# Fitting a nanobody to a Streptococcus equinus protein

The surface this nanobody covers is a helical face with an exposed aspartate, next to the edge of a β-strand and a hydrophobic patch. It belongs to the NAD(P)-binding domain-containing protein of Streptococcus equinus.

Target sequence: MANISIFGKGNMAQALKARYEEAGNTVTLIGHEADALLGEIVILAVPYPAVDDILSKYASALNGKIVVDITNPLDFNTLCQL

Starting nanobody: QVQLQESGGGLVQAGGSLRLSCAASGRTSSSYMMAWFRQTPGKEREFVAAITLSRDKPLYADSVKGRLTISRGNAKNTVSLQMNVLKPDDTAVYYCAAIQLTGLRLYSYWGQGTQVTVSS

The two are predicted to dock like this:
């Protein structure tokens, strides 16, 4: 059981939230908020061009977190492609 | 561990230019991105510009587009921020940051900051 934060608004982010919640995890979708608490695992469910935007903007809040880019097949995101 | 050293700050009149530089040392092999942030007293630190080291692709905050240019320096792990047509609103402490991927974790490292003051 993990606290998971997902960046993204699309169908992929919603599907990932449902799947990880079914597995017993706590999942929060991240929008525009300044004071959102990030979980220990952060999933980037955004188009590839937006990844660097998020990494640069949230550099301080992401410090020490596990970060998974679902567009990178070598990351923890293999479940996103099932 | 990465250490970051900013330089090039100072006092300049509105409409003027400054060039900031940041050099990274230490364990730089995991660096994915280098960035500039700025902060005025009483406000949160705000993103200014970033560049990915593998793709050499810049990103800018809307407030600085067309006036500030981030680029890689000649030395490895060095970035510069060329600041043109400076406005009083650009007055801030400018921080360099390095974003590193170590295993599955992301780490951010920050410099001490350099003061930029734009007078009217």
């Amino acid at each position: 059981m993990a606290n998971i934060s997902i960046f993204g608004k699309g169908n992929m982010a919603q599907a990932l939230k449902a799947r990880y919640e079914e597995a017993g995890n706590t999942v929060t979708l991240i929008g525009h908020e300044a004071d959102a608490l990030l979980g220990e695992i952060v999933i980037l469910a955004v188009p590839y061009p937006a990844v660097d935007d998020i990494l640069s903007k949230y550099a301080s809040a992401l410090n020490g977190k596990i970060v998974v880019d679902i567009t990178n097949p070598l990351d923890f995101n293999t479940l996103c492609q099932l | 561990q990465v250490q970051l050293q900013e330089s090039g700050g100072g006092l300049v009149q509105a409409g003027g230019s400054l060039r900031l530089s940041c050099a990274a040392s230490g364990r730089t092999s995991s660096s994915y991105m280098m960035a500039w942030f700025r902060q005025t007293p009483g406000k949160e630190r705000e993103f200014v510009a970033a560049i990915t080291l593998s793709r050499d692709k810049p990103l800018y905050a809307d407030s600085v587009k067309g006036r500030l240019t981030i680029s890689r320096g000649n030395a490895k792990n060095t970035v510069s921020l060329q600041m043109n047509v400076l406005k009083p609103d650009d007055t801030a402490v400018y921080y360099c940051a390095a974003i590193q991927l170590t295993g599955l974790r992301l780490y951010s490292y920050w410099g001490q900051g350099t003061q930029v003051t734009v007078s009217s």

All structures and binding changes here come from computer modelling, not measurement. Each candidate makes swaps in the working design, the best so far, beginning with the starting nanobody. Residues are numbered sequentially along each chain, not by an antibody scheme.

## 1. I99Y/S108N

In the binder's CDR3, Ile99 and Ser108 touch target Ala59, and Ser108 hydrogen-bonds with target Ala59 and Asn63. What happens to predicted affinity with I99Y/S108N?

Prediction: It falls sharply, and no reliable pose emerges. Both replacements are larger, so crowding is plausible.

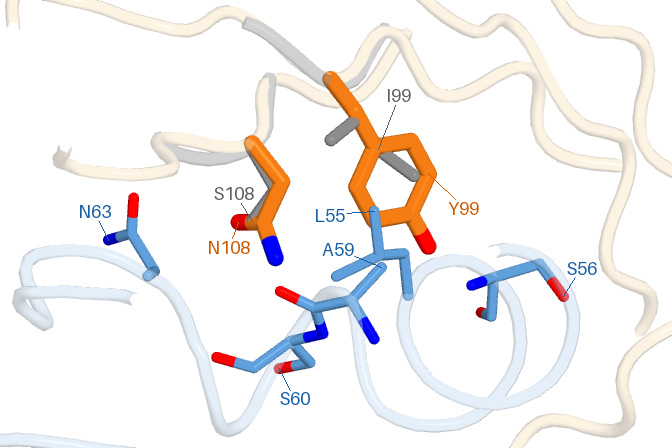
I99Y/S108N overlaid on the earlier pose, with old side chains gray, new ones orange, and target residues, including Ala59 and Asn63, blue. Only one of the repeated predictions is pictured each time, with dashes for its possible hydrogen bonds; the description keeps to bonds found in a majority of the models.

## 2. L106W

CDR3 Leu106 rests against target Leu62 and Val67, pairing its backbone with target Gly64 and Lys65. Would L106W be worth keeping?

Prediction: No, modelled binding declines steeply, with no dependable pose. Tryptophan's double ring is probably too big here.

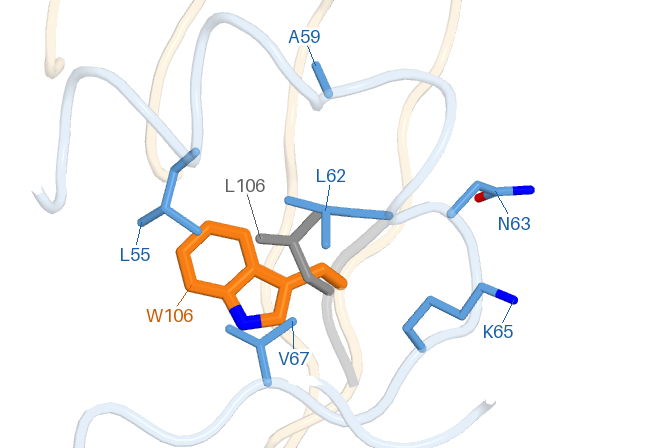
L106W near target Leu62 and Val67.

## 3. M33A

CDR1 Met33 lies against target Asp52 and Ser56. If only improvements merit testing, does M33A qualify?

Prediction: It doesn't; expected binding drops greatly and the pose is uncertain. Alanine likely leaves a gap against the helix.

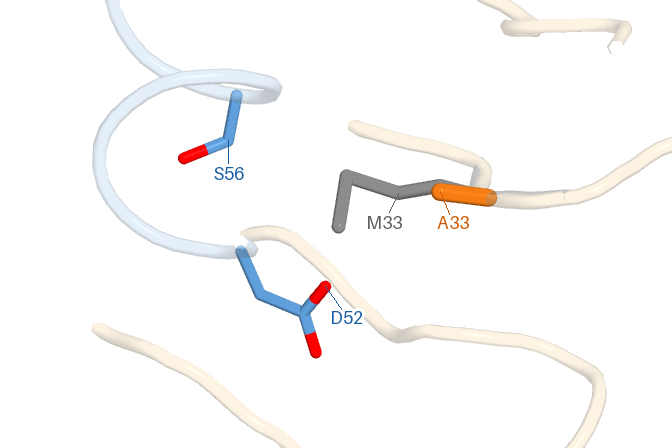
M33A overlaid on the earlier pose near target Asp52 and Ser56.

## 4. Y32H/R55T/I99L/L104Y

CDR1 Tyr32 contacts target Asp52 and Leu55, while CDR2 Arg55 salt-bridges that aspartate and hydrogen-bonds to target Tyr48. CDR3 Ile99 and Leu104 touch target Ala59 and Ile66, respectively. Is Y32H/R55T/I99L/L104Y cause for worry?

Prediction: Yes, binding is predicted to worsen. Binder His32 loses target Leu55 as Leu99 gains it, and binder Tyr104 trades target Ile66 for Thr78. Binder Thr55 loses both polar links, a plausible cost that is not isolated.

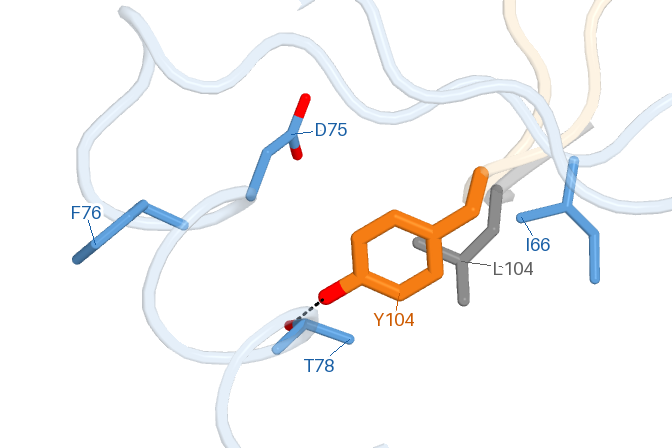
L104Y near target Ile66 and Thr78.

## 5. M33H/R105M

Binder Met33 meets target Asp52 and Ser56; CDR3 Arg105 touches target Ile66 and hydrogen-bonds to the target's Gly64 backbone. What happens with M33H/R105M?

Prediction: Computed binding decreases greatly, leaving no trustworthy pose. A polar ring replacing methionine could be responsible, as could the missing arginine hydrogen bond.

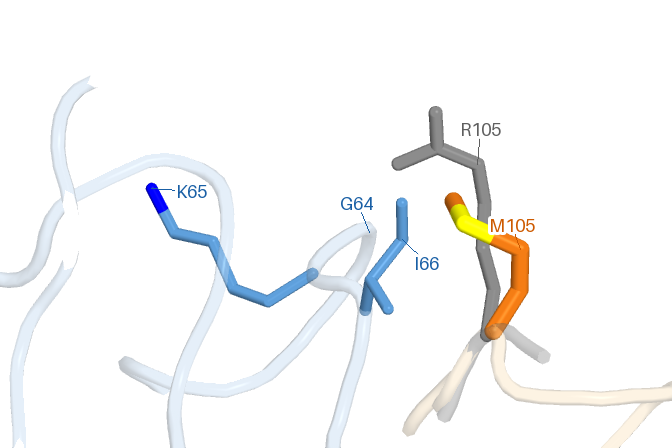
R105M near target Gly64 and Ile66.

## 6. Y32R

Binder Tyr32 hydrogen-bonds to target Asp52 and leans on target Leu55. In which direction does Y32R push predicted binding?

Prediction: Upward. Arginine keeps the leucine contact and forms a salt bridge with the aspartate, so charge pairing likely explains the gain. Y32R enters the working design.

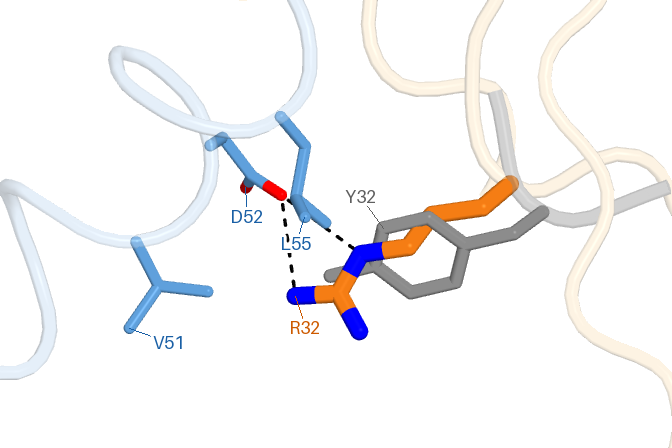
Y32R near target Asp52 and Leu55.

## 7. R105N/S108R

Binder Arg105 and Ser108 hydrogen-bond to the backbones of target Gly64 and Ala59, respectively. How does predicted affinity respond to R105N/S108R?

Prediction: It falls steeply, without a convincing pose. Arginine may not fit serine's small space, though either swap could be responsible.

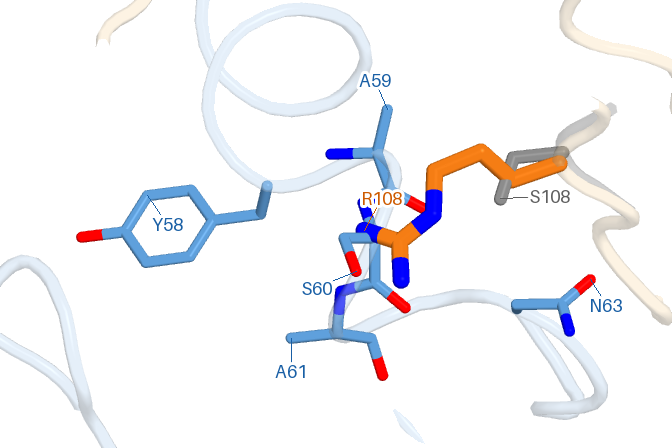
S108R overlaid on the earlier pose near target Ala59 and Asn63.

## 8. R32F/T52L

Binder Arg32 salt-bridges target Asp52, which CDR2 Thr52 also touches. Would R32F/T52L be worth adopting?

Prediction: No, modelled binding declines severely and the pose is unresolved. Two nonpolar replacements probably leave the carboxylate short of partners.

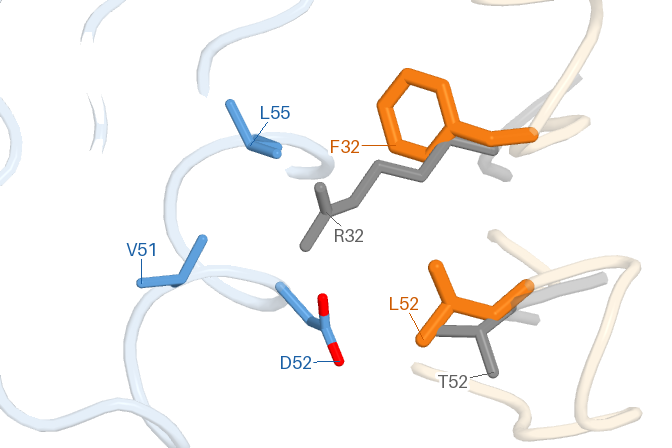
R32F/T52L near target Asp52 and Leu55.

## 9. R32Y/Y107S

Binder Arg32 pairs with target Asp52, and CDR3 Tyr107 covers target Gly64. Does R32Y/Y107S qualify as an improvement?

Prediction: It doesn't; expected binding plunges, with no reliable pose. This candidate is the starting nanobody plus Y107S, which implicates serine in the lost pose, though the contacts do not explain why.

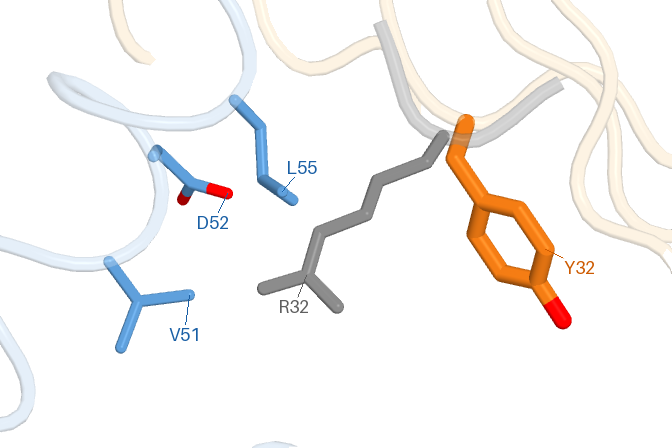
R32Y overlaid on the earlier pose near target Asp52 and Leu55.

## 10. L104I/Y107N

Binder Leu104 now touches target Ile66, Asp75 and Thr78, while binder Tyr107 covers target Gly64. Should we fear that L104I/Y107N wrecks binding?

Prediction: No, it is expected to enhance it. Binder Ile104 also reaches target Leu79, although Asn107 only grazes the target and binder Arg105 leaves target Ile66. Better hydrophobic packing may outweigh those losses, but neither swap is tested alone. Both carry forward.

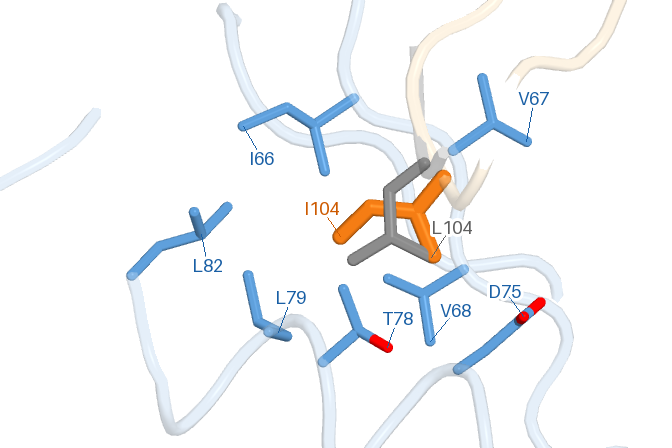
L104I near target Ile66, Thr78 and Leu79.

## 11. M33L

Binder Met33 still touches target Asp52 and Ser56. What happens if M33L is introduced?

Prediction: Computed binding stays about the same. Leucine trades target Ser56 for Leu55, apparently an even exchange. The working design is unchanged.

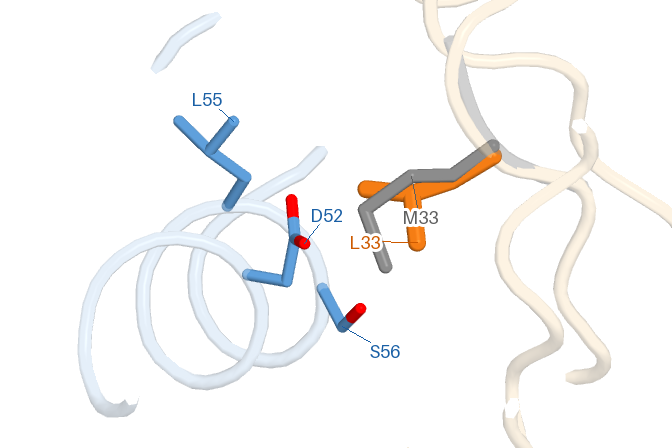
M33L near target Asp52, Leu55 and Ser56.

## 12. M33L/T52R/T102R/G103N

Binder Met33 and Thr52 touch target Asp52; CDR3 Thr102 and Gly103 make no lasting contact. Which way does M33L/T52R/T102R/G103N push predicted binding?

Prediction: Upward. Binder Arg52 salt-bridges target Asp52, Arg102 stays free, and binder Asn103 brushes target Thr78. Since M33L alone is neutral, the new bridge is a likely but unproven cause. All four swaps carry forward.

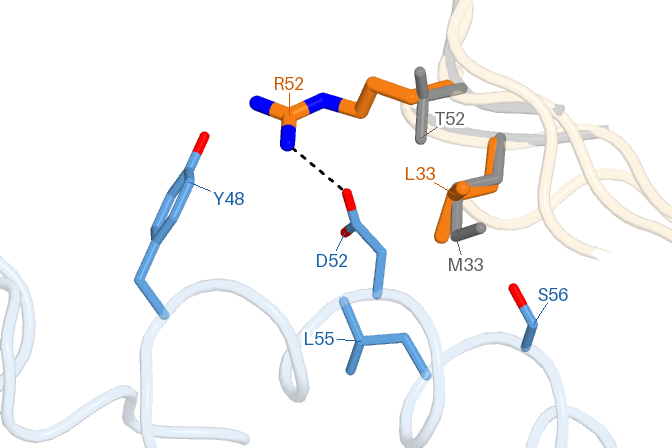
M33L/T52R near target Asp52 and Leu55.

## 13. L106F

Binder Leu106 sits against target Leu62 and Val67. What does L106F do to predicted affinity?

Prediction: It holds roughly steady. Phenylalanine keeps the backbone pairing and also reaches target Leu55, Ala59 and Asn63, yet these contacts bring no clear gain. The working design retains leucine.

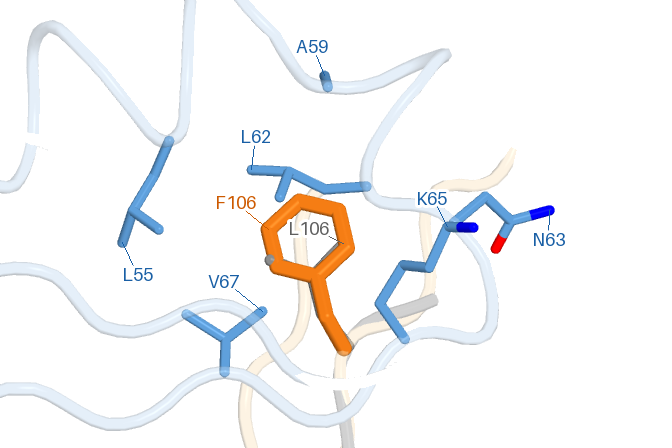
L106F near target Leu55, Leu62 and Val67.

## 14. N103G/L106I

Binder Asn103 skims target Thr78, and binder Leu106 meets target Leu62 and Val67. Would N103G/L106I be worth keeping?

Prediction: No, modelled binding declines sharply. The backbone pairing survives, but binder Ile104 loses target Leu79 and Leu82. A flexible glycine or a β-branched isoleucine may shift the loop.

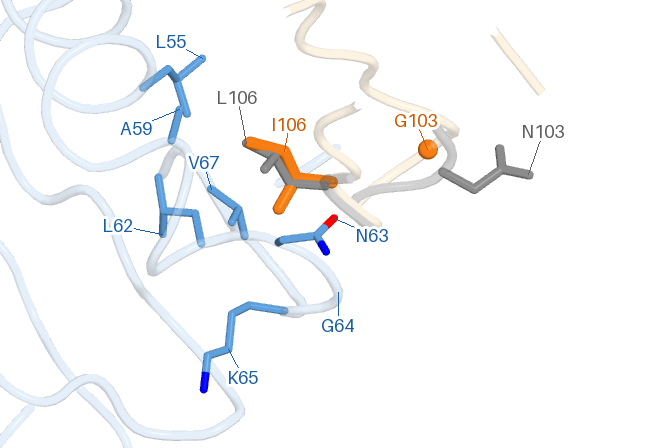
N103G/L106I with target Leu62, Lys65 and Val67.

## 15. I99Y

Binder Ile99 rests on target Ala59. On a budget for improvements only, does I99Y qualify?

Prediction: It doesn't; expected binding drops heavily, with no credible pose. Tyrosine probably crowds the helix, which could also explain the first candidate.

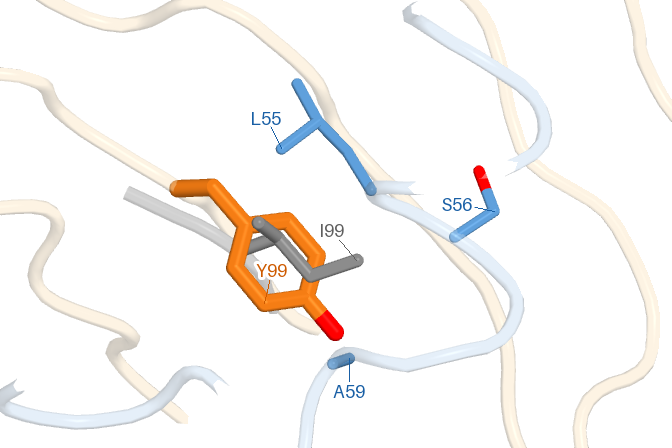
I99Y near target Leu55, Ser56 and Ala59.

## 16. R52E/L106F

Binder Arg52 salt-bridges target Asp52, and binder Leu106 contacts target Leu62 and Val67. Is R52E/L106F a concern?

Prediction: Yes, binding is predicted to worsen greatly, and the pose is uncertain. L106F alone is neutral, pointing to repulsion between the new glutamate and target Asp52.

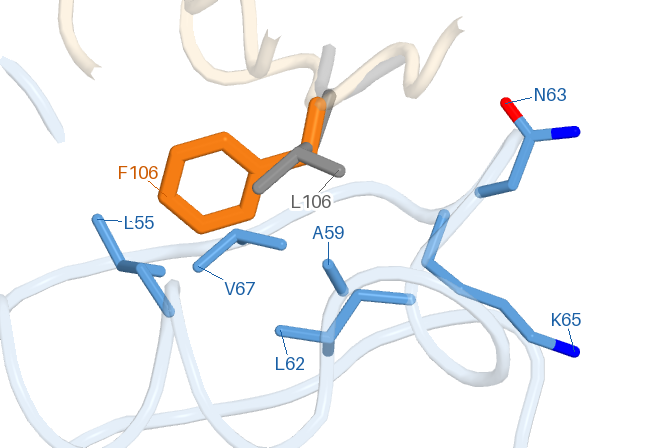
L106F overlaid on the earlier pose near target Leu62 and Val67.

## 17. R32H/L33T/L101D/L106Y

Binder Arg32 and Leu33 engage target Asp52 and Leu55. CDR3 Leu101 grazes target Val67, against which binder Leu106 rests. What happens with R32H/L33T/L101D/L106Y?

Prediction: Computed binding decreases steeply. Binder Tyr106 hydrogen-bonds to the backbone of target Leu55, but binder His32 and Asp101 disengage and Thr33 nearly does. The weakened hold on target Asp52 probably contributes.

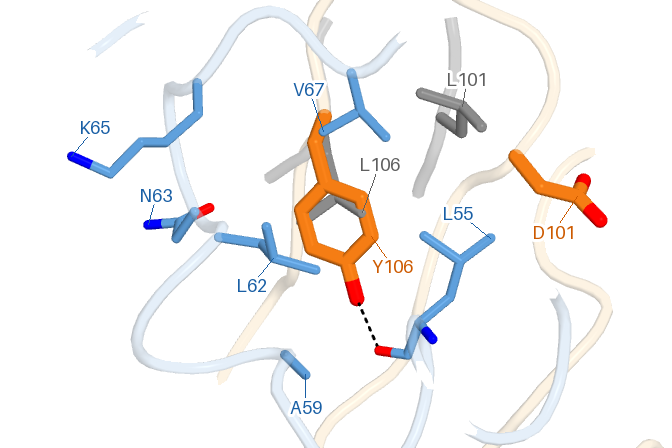
L101D/L106Y near target Leu55 and Val67.

## 18. S31T/R55D/I104Y/S108N

CDR1 Ser31 has no stable contact. Binder Arg55 and Ser108 hydrogen-bond to target Tyr48 and Ala59, respectively, and binder Ile104 nestles around target Ile66 and Leu79. Where does S31T/R55D/I104Y/S108N push predicted binding?

Prediction: Far downward. In the binder, Thr31 stays free and Asn108 keeps serine's hydrogen bonds, but Asp55 disengages and Tyr104 loses most of isoleucine's packing. Both the lost packing and an acid near target Asp52 may matter.

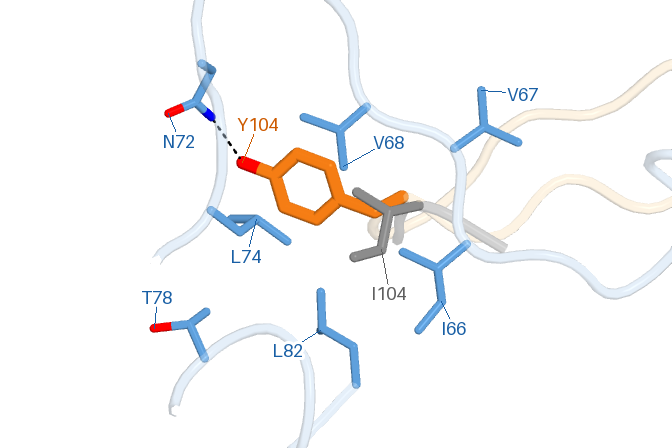
I104Y near target Ile66, Leu74 and Leu82.

## What the target wants

The best design carries Y32R/M33L/T52R/T102R/G103N/L104I/Y107N. It has a confidently modelled interface and is predicted to bind far better than the start.

Final nanobody: QVQLQESGGGLVQAGGSLRLSCAASGRTSSSRLMAWFRQTPGKEREFVAAIRLSRDKPLYADSVKGRLTISRGNAKNTVSLQMNVLKPDDTAVYYCAAIQLRNIRLNSYWGQGTQVTVSS

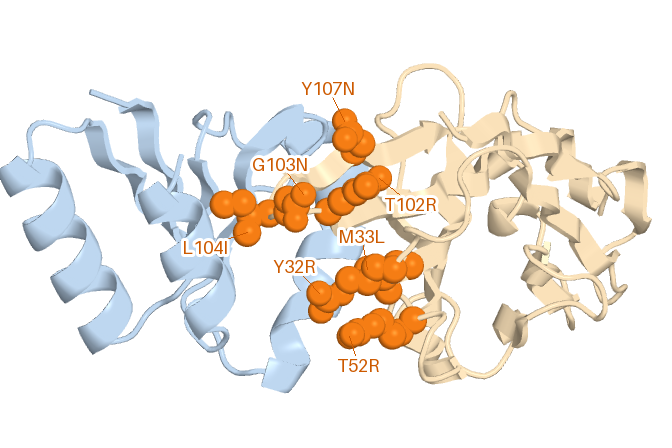
The final complex, with the target pale blue, the binder pale orange, and side chains that differ from the start as orange spheres.

The predictions favor positive charge around target Asp52: arginines at binder positions 32 and 52 form salt bridges, while binder Arg55 hydrogen-bonds to target Tyr48. Beside them, binder position 33 suits a medium hydrophobic residue, methionine or leucine.

In CDR3, they favor backbone pairing with the target strand, with isoleucine at binder position 104 and leucine or phenylalanine at 106 supplying hydrophobic packing. Binder Ile99 and the small Ser108 are best retained against target Ala59.

They disfavor alanine at binder position 33, tyrosine at 99, tryptophan at 106 and serine at 107. Combined swaps also argue, less directly, against acids at 52 or 55 and tyrosine at 104.